A lone tryptophan stands out among the alanines of a largely helical site on our target, a DUF4174 domain-containing protein from Pirellulaceae. Facing it is a 63-residue minibinder. All structures here are computed, so every effect on binding is a prediction rather than a measurement.

Target: MDRSARCILYETHPYWAPRLRAVAPMSAGFIEARIASEVDKLLAEESDRLLLIALRQAMSASQCAARLRQAAQAHVRWPNCQVLLLLDEEMEAWHHASFEMGSGLVFIGSQAVPRLAKTIDRLLKAFPSSEETTEVQDPLDWLPW

Starting binder: MTEEELKELKKLPTDEKIDVFVELFAEAVEILEKPGMSNEDKEEYEKLQKDIAQMWRIVTADN

In silico complex, binder last:
Amino acid sequence: MDRSARCILYETHPYWAPRLRAVAPMSAGFIEARIASEVDKLLAEESDRLLLIALRQAMSASQCAARLRQAAQAHVRWPNCQVLLLLDEEMEAWHHASFEMGSGLVFIGSQAVPRLAKTIDRLLKAFPSSEETTEVQDPLDWLPW
Amino acid sequence: MTEEELKELKKLPTDEKIDVFVELFAEAVEILEKPGMSNEDKEEYEKLQKDIAQMWRIVTADN
Repeated sequence: MDRSARCILYETHPYWAPRLRAVAPMSAGFIEARIASEVDKLLAEESDRLLLIALRQAMSASQCAARLRQAAQAHVRWPNCQVLLLLDEEMEAWHHASFEMGSGLVFIGSQAVPRLAKTIDRLLKAFPSSEETTEVQDPLDWLPW
Repeated sequence: MTEEELKELKKLPTDEKIDVFVELFAEAVEILEKPGMSNEDKEEYEKLQKDIAQMWRIVTADN
């Protein structure tokens, strides 16, 4: 399986997908999912994955809470799955509330796309089928992995 | 949270741990969306921030 195919991007409408493809062609092979059942099917098939869950300003608070619940449940149900949260820049309250979860798990606004792309590449190298030859020295994220 | 509270939270079933985490997060967001924070709101938010971090570790470390 292509290493980039281990990355799942879960968003209802494409926002992060085109931005990631513009800056990181190797990351462009990620799988796009639009509903929760597609994510569950992929994780049941192979749980050694990177899951990116988008929370959008247009979503209600209960919809955002449901996505947060899904992220936490995925982390517990599939321990090898690494979960990242992607927030809109305009979701200021969610930005501040997420601060103590650590910046390595949360990416805010389109300005975070370069850092997100680097994080995706780093995490994908950690999966078992990796045979790396060139590595970027990771900036220190203060969150445990 | 106190050490005793942490011990009790660690005993919860996984779904209940996640419920606690999501509720703490939702409460923090509600305080931040208020059109002005009192000193009491600020203190509560700071406590919630710490509780969110601790609860997230409880949820993710118990795999």

The binder's second helix runs from target Val76 toward that tryptophan, Trp94, while its third passes target His96, Glu100 and Met101. Each trial makes substitutions in the incumbent, the best binder so far, and only an improvement is carried forward.

Problem: Binder Tyr45 hydrogen-bonds to the backbone of target His96, Gln49 grazes that region, and Ala53 meets target Glu100. What do Y45D, Q49V and A53G do?

Solution: The modelled interface improves, and all three are kept. The hydrogen bond disappears, but the binder shifts and its Val49 and Lys50 settle against target His96. The smaller side chains may together allow better seating.

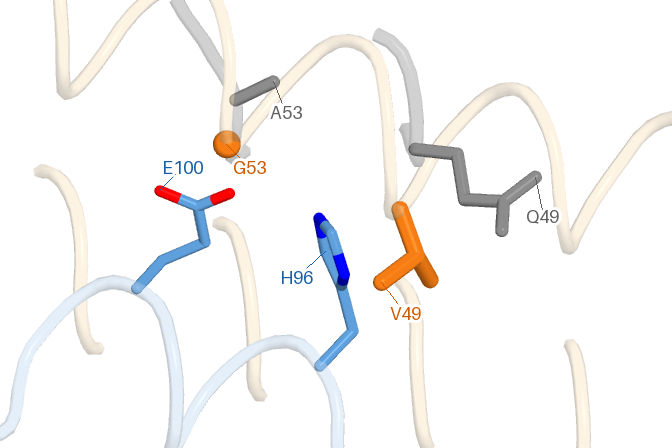
Q49V and A53G near target His96 and Glu100, with old side chains gray, new ones orange and target residues blue. Here and below, any dashes link polar atoms that lie close in one sampled model; the description keeps to bonds found in a majority of the models.

Problem: Binder Phe21 rests on target Met101, and Glu33 brushes target Ala93. What follows from F21V and E33M?

Solution: The pair is computed to be strongly unfavorable. No reliable pose emerges, so lost aromatic bulk is only a possible explanation.

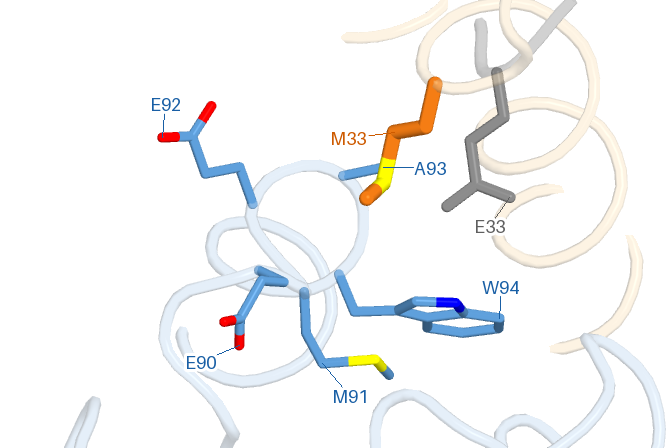
E33M overlaid on the incumbent's pose, near target Ala93 and Trp94.

Problem: Binder Asp19 forms a salt bridge with target Arg69, and Lys50 touches target His96. How do D19S and K50R fare?

Solution: The modelled interface holds about level, so the incumbent stays. Both contacts fade, suggesting that neither is essential.

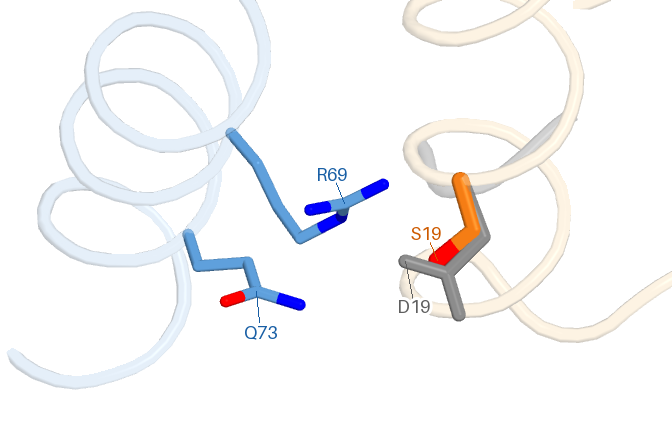
D19S beside target Arg69 and Gln73.

Problem: Binder Val29 touches target Ala93 and Trp94, and Leu32 shares that alanine. What about V29I with L32A?

Solution: The computed effect is roughly neutral. Both positions keep their partners in a shifted pose, so this patch seems to tolerate resized nonpolar groups.

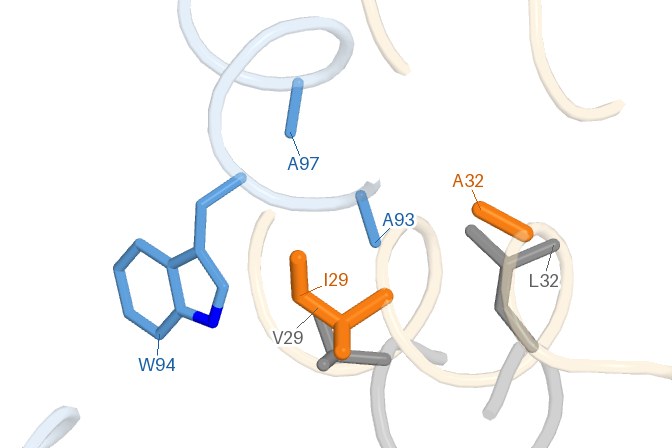
V29I and L32A near target Ala93, Trp94 and Ala97.

Problem: Binder Ile18 lies against target Arg69, Ala72 and Gln73, and Phe21 against target Met101. What happens with I18V and F21Q?

Solution: The modelled interface deteriorates sharply, leaving no dependable pose. Reduced hydrophobic surface is a plausible cause, though either substitution could be responsible.

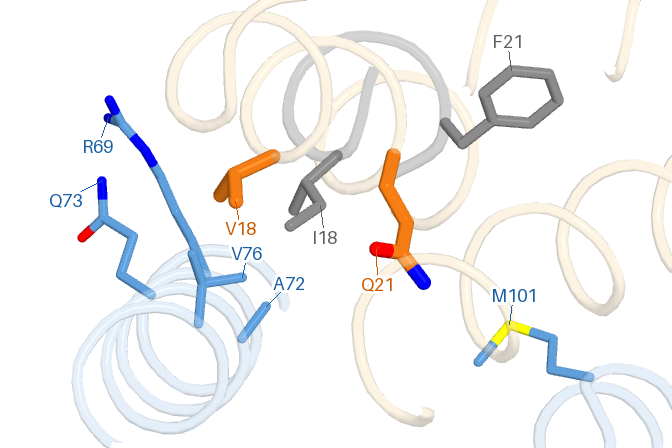
I18V and F21Q near target Arg69, Ala72 and Met101.

Problem: Binder Ile18 and Val22 flank target Arg69, while Val29 meets target Ala93 and Trp94. Where do I18L, V22T and V29S lead?

Solution: They are computed to be highly unfavorable, and the binder cannot be placed with confidence. Hydroxyls may be costly here, since burying them sacrifices hydrogen bonds to water.

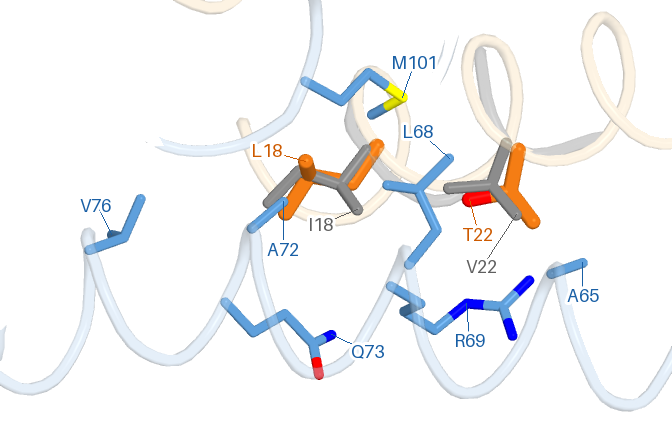
I18L and V22T overlaid on the incumbent's pose, near target Ala65, Arg69 and Ala72.

Problem: Binder Thr14 contacts target Val76, and Ala26 scarcely reaches target Ala61, Ala65 and Trp94. What do T14V and A26M bring?

Solution: The modelled interface improves, giving a new incumbent. Binder Val14 keeps its partner, Met26 engages all three of its neighbors, and a shift brings Phe25 onto target Leu68, Trp94 and Ser98. Methionine plausibly fills a hydrophobic gap, although valine may contribute too.

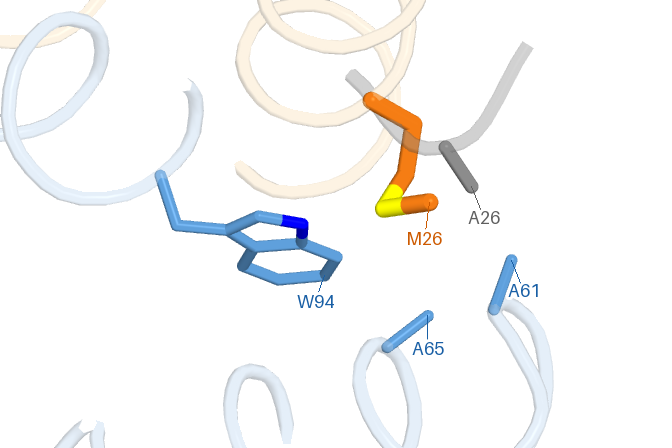
A26M among target Ala61, Ala65 and Trp94.

Problem: Binder Val14 touches target Val76, while Phe25 spans target Leu68, Trp94, Ala97, Ser98 and Met101. What comes of V14E and F25I?

Solution: This pair is computed to be very unfavorable. The pose shifts, and binder Ile25 misses target Leu68 and Ser98. Binder Glu14 puts a charge against nonpolar target Val76, which may be costly.

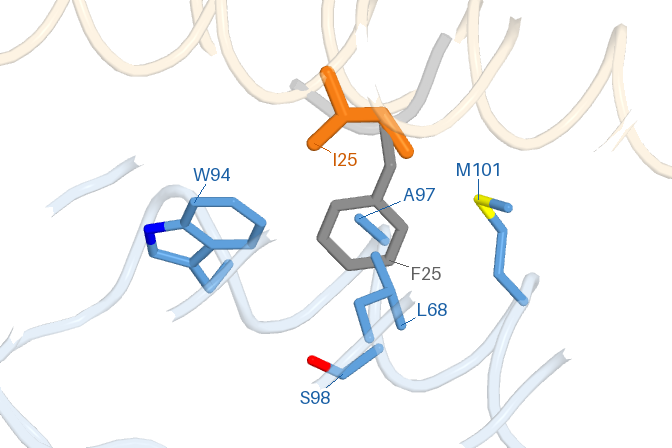
F25I near target Leu68, Trp94 and Met101.

Problem: Binder Ile52 meets target Ala97 and Met101, and Gly53 skims target Glu100 and Met101. How do I52F and G53H compare?

Solution: The modelled interface deteriorates greatly. Binder Phe52 keeps the same partners, while His53 hydrogen-bonds to the target's Glu100 backbone and binder Arg57 stops doing so. Crowding is possible, but the contacts explain little.

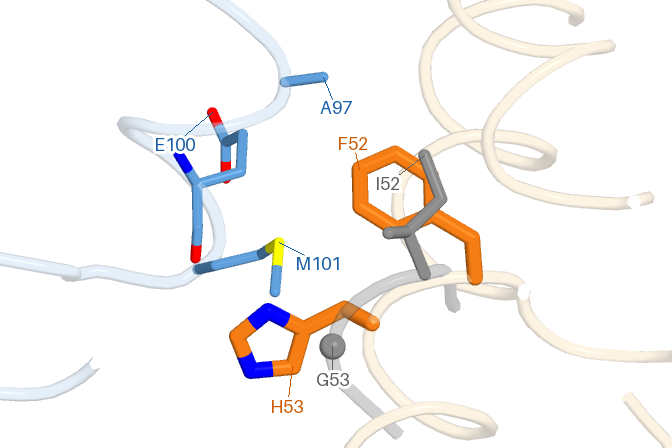
I52F and G53H beside target Ala97, Glu100 and Met101.

Problem: Binder Phe21 contacts target Met101, and Arg57 bonds to the target's Glu100 backbone. What is the effect of F21L and R57K?

Solution: It is computed to be unfavorable. Binder Leu21 only brushes target Ala72, and Lys57 finds no lasting partner. Both replacements may lack reach.

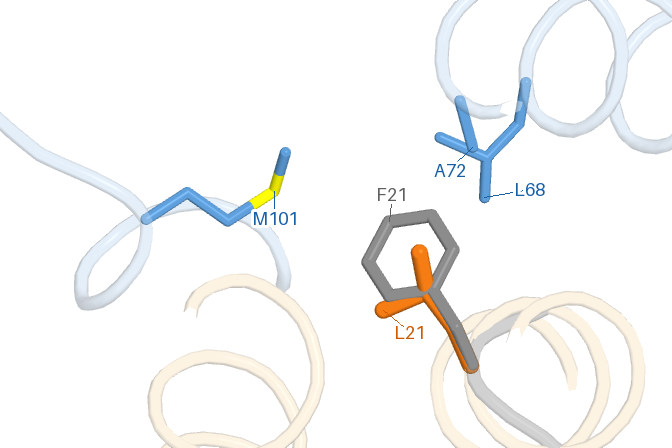
F21L near target Leu68, Ala72 and Met101.

Problem: Binder Val22 touches target Ala65 and Arg69, Phe25 lies between target Trp94 and Met101, and Asn63 meets target Pro79. What about V22Y, F25Y and N63Y?

Solution: The modelled interface deteriorates severely, with no trustworthy pose. The two tyrosines on the second helix may overfill the contact face.

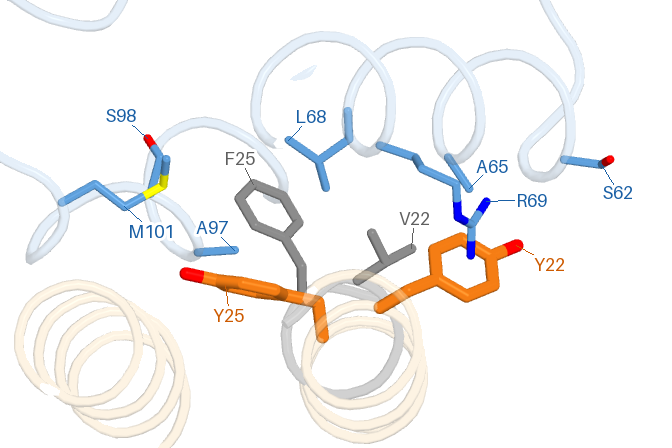
F25Y and V22Y overlaid on the incumbent's pose, near target Ala65, Leu68 and Met101.

Problem: Binder Phe25 reaches from target Leu68 to Met101, and Val49 now touches target Glu100. What do F25V and V49L change?

Solution: The prediction is essentially unchanged. Binder Val25 retains target Leu68, Trp94 and Ala97, Leu49 meets target His96 and Ala97, and Arg57 loses its hydrogen bond. Either the ring is dispensable or leucine compensates.

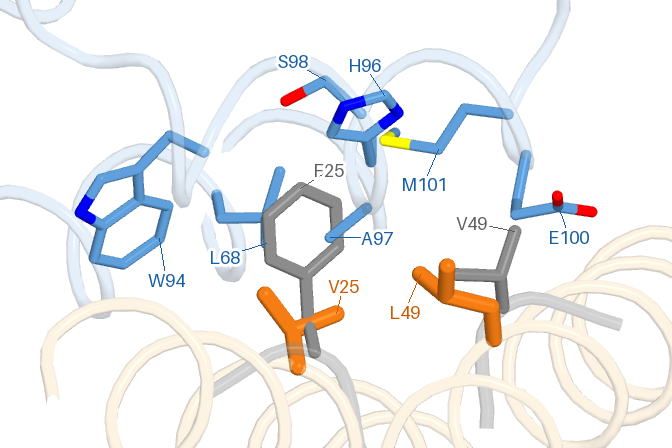
F25V and V49L near target Leu68, Trp94, His96 and Ala97.

Problem: Binder Glu33 contacts target Ala93, while Val49 and Lys50 contact target Glu100. How do E33M, V49W and K50Y turn out?

Solution: Together they are computed to be strongly unfavorable. Binder Trp49 reaches target Trp94, His96 and Ala97, but Phe25 loses target Ala97, Ser98 and Met101. The added bulk may disrupt existing packing.

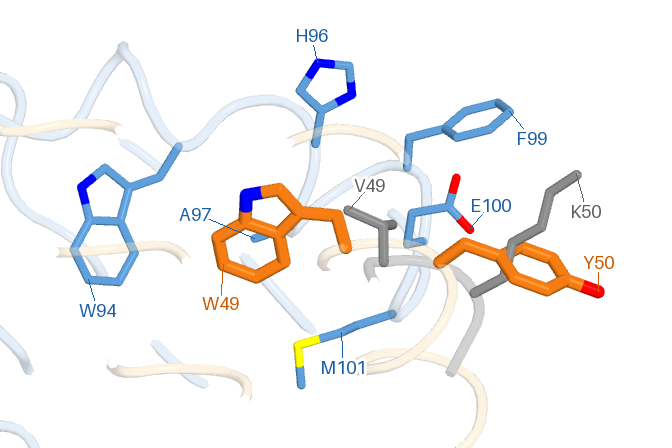
V49W and K50Y near target Trp94, His96 and Glu100.

Problem: Binder Phe25 adjoins target Met101, and Leu32 and Glu33 both touch target Ala93. What follows F25L, L32M and E33A?

Solution: The modelled interface deteriorates steeply. Binder Leu25 misses target Ser98 and Met101, and although Met32 holds its contacts, Val29, Ala33 and Ile52 lose packing. Loosening across both helices may be the cause.

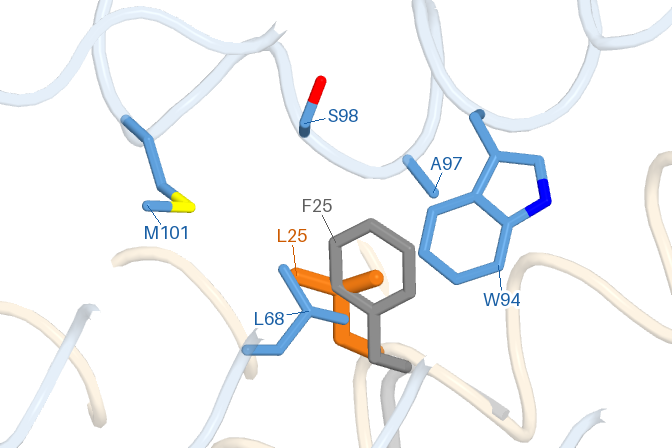
F25L among target Leu68, Trp94, Ser98 and Met101.

Problem: Binder Phe25 and Met26 both lean on target Trp94. What happens with F25Y and M26Y?

Solution: The substitutions are computed to be unfavorable. In a shifted pose, binder Tyr25 keeps target Ala97 and Met101, and Tyr26 meets target Ala61, Ser62 and Ala65. Neither touches the tryptophan, perhaps because larger, more polar groups fit poorly there.

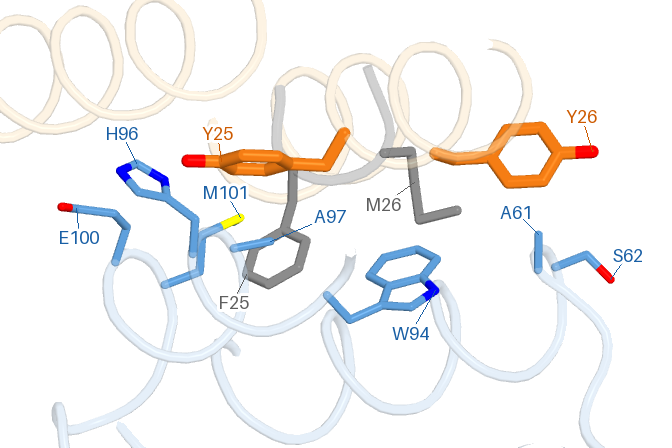
F25Y and M26Y near target Ala61, Trp94 and Met101.

Problem: Binder Val14 meets target Val76, Leu32 meets target Ala93 and His96, and Gly53 grazes target Glu100. Where do V14F, L32S and G53R lead?

Solution: The modelled interface deteriorates. Binder Arg53 gains a salt bridge to target Glu100, yet Phe25 and Ile52 both leave target Met101. The new charge pair apparently cannot offset the other changes.

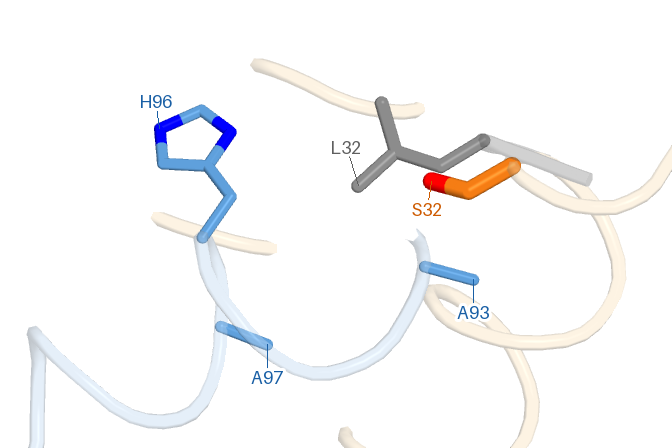
L32S beside target Ala93, His96 and Ala97.

Problem: Binder Phe21, Lys50 and Thr60 touch target Met101, Glu100 and His75, respectively. What do F21Y, K50E and T60I do?

Solution: The computed result is about even. Binder Tyr21 lies against target Leu68 and Ala72, while Glu50 and Ile60 have no stable partners. Keeping a ring at position 21 may be what counts.

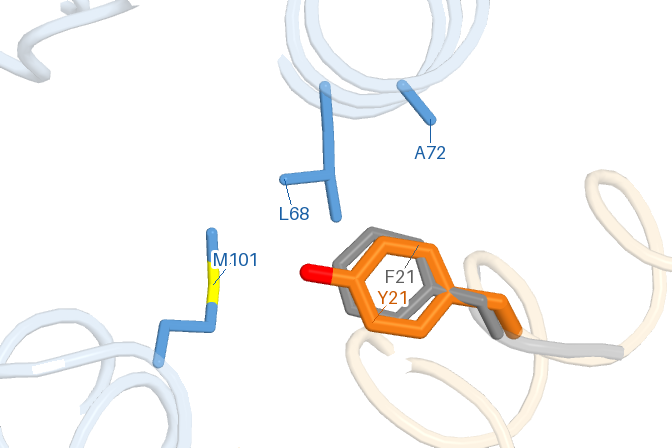
F21Y near target Leu68, Ala72 and Met101.

Problem: Binder Leu32 contacts target Ala93 and His96, while Asp62, in a loop, has no consistent partner. How do L32G and D62S fare?

Solution: They are computed to be favorable and join the incumbent. Binder Gly32 merely skims target Ala93, and Ser62 stays unengaged. The contacts do not explain the gain.

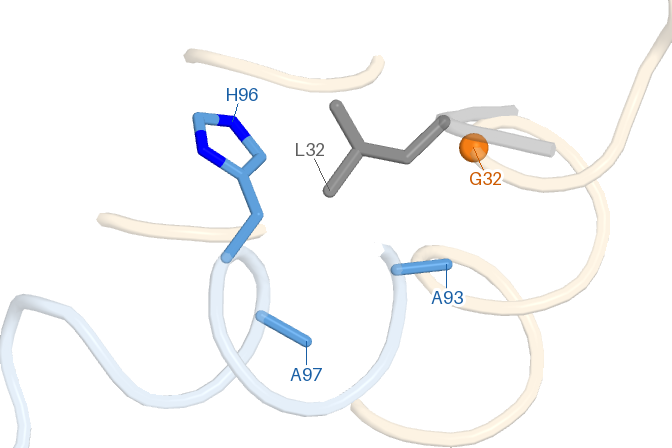
L32G beside target Ala93, His96 and Ala97.

Problem: Binder Met26 touches target Ala61, Ala65 and Trp94, Glu46 has no regular partner, and Ile52 meets target Ala97 and Met101. What comes of M26A, E46K and I52V?

Solution: The modelled interface deteriorates greatly. Binder Ala26 loses all three partners, Val52 keeps only target Met101, and Lys46 remains free. Lost hydrophobic packing is the likely reason.

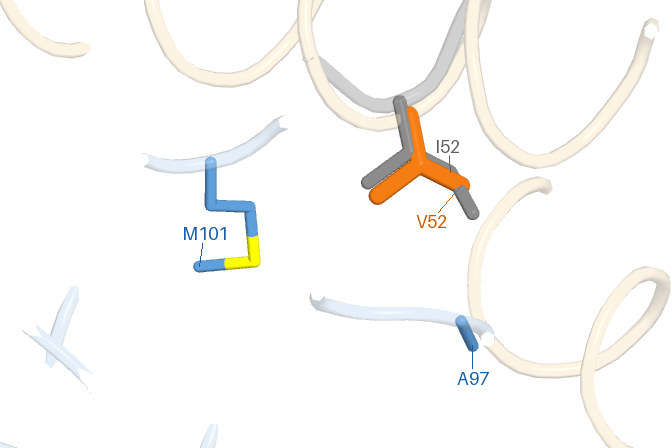
I52V beside target Ala97 and Met101.

The best design carries T14V, A26M, L32G, Y45D, Q49V, A53G and D62S. Its interface is confidently modelled and greatly improved over the start.

Final binder: MTEEELKELKKLPVDEKIDVFVELFMEAVEIGEKPGMSNEDKEEDEKLVKDIGQMWRIVTASN

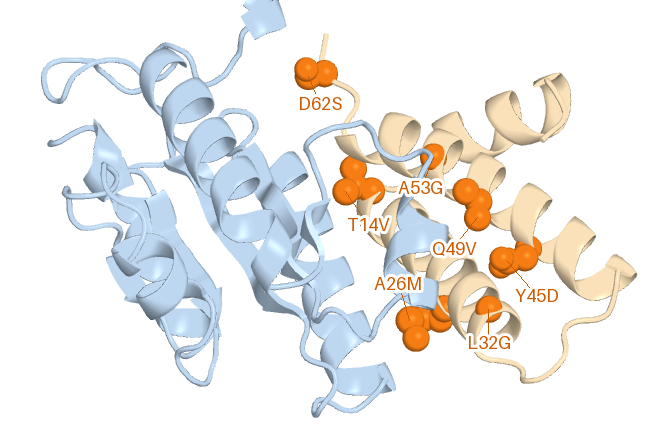
The final complex, with the target pale blue, the binder pale orange and substituted side chains as orange spheres.

What, then, does this target want? The predictions favor a hydrophobic stripe along the binder's second helix: Val14 against target Val76, Ile18 and Val22 around target Arg69, and Phe25, Met26 and Val29 around target Trp94. Binder position 21 seems to prefer an aromatic ring. Position 25 suits phenylalanine, although valine is tolerated alongside V49L.

On the third helix, they favor compact residues at binder positions 49 and 53, with Ile52 and Trp56 covering target Met101. Binder Asp19, Asp45 and Arg57 add polar links to target Arg69, His96 and the Glu100 backbone, though the first and last can be lost in variants predicted to do about as well.

Because the substitutions come in groups, the cautions are inferences. The predictions discourage polar groups in the hydrophobic stripe, tyrosine at binder position 25, very bulky residues at 49, 52 and 53, and trimming 26 and 52 together.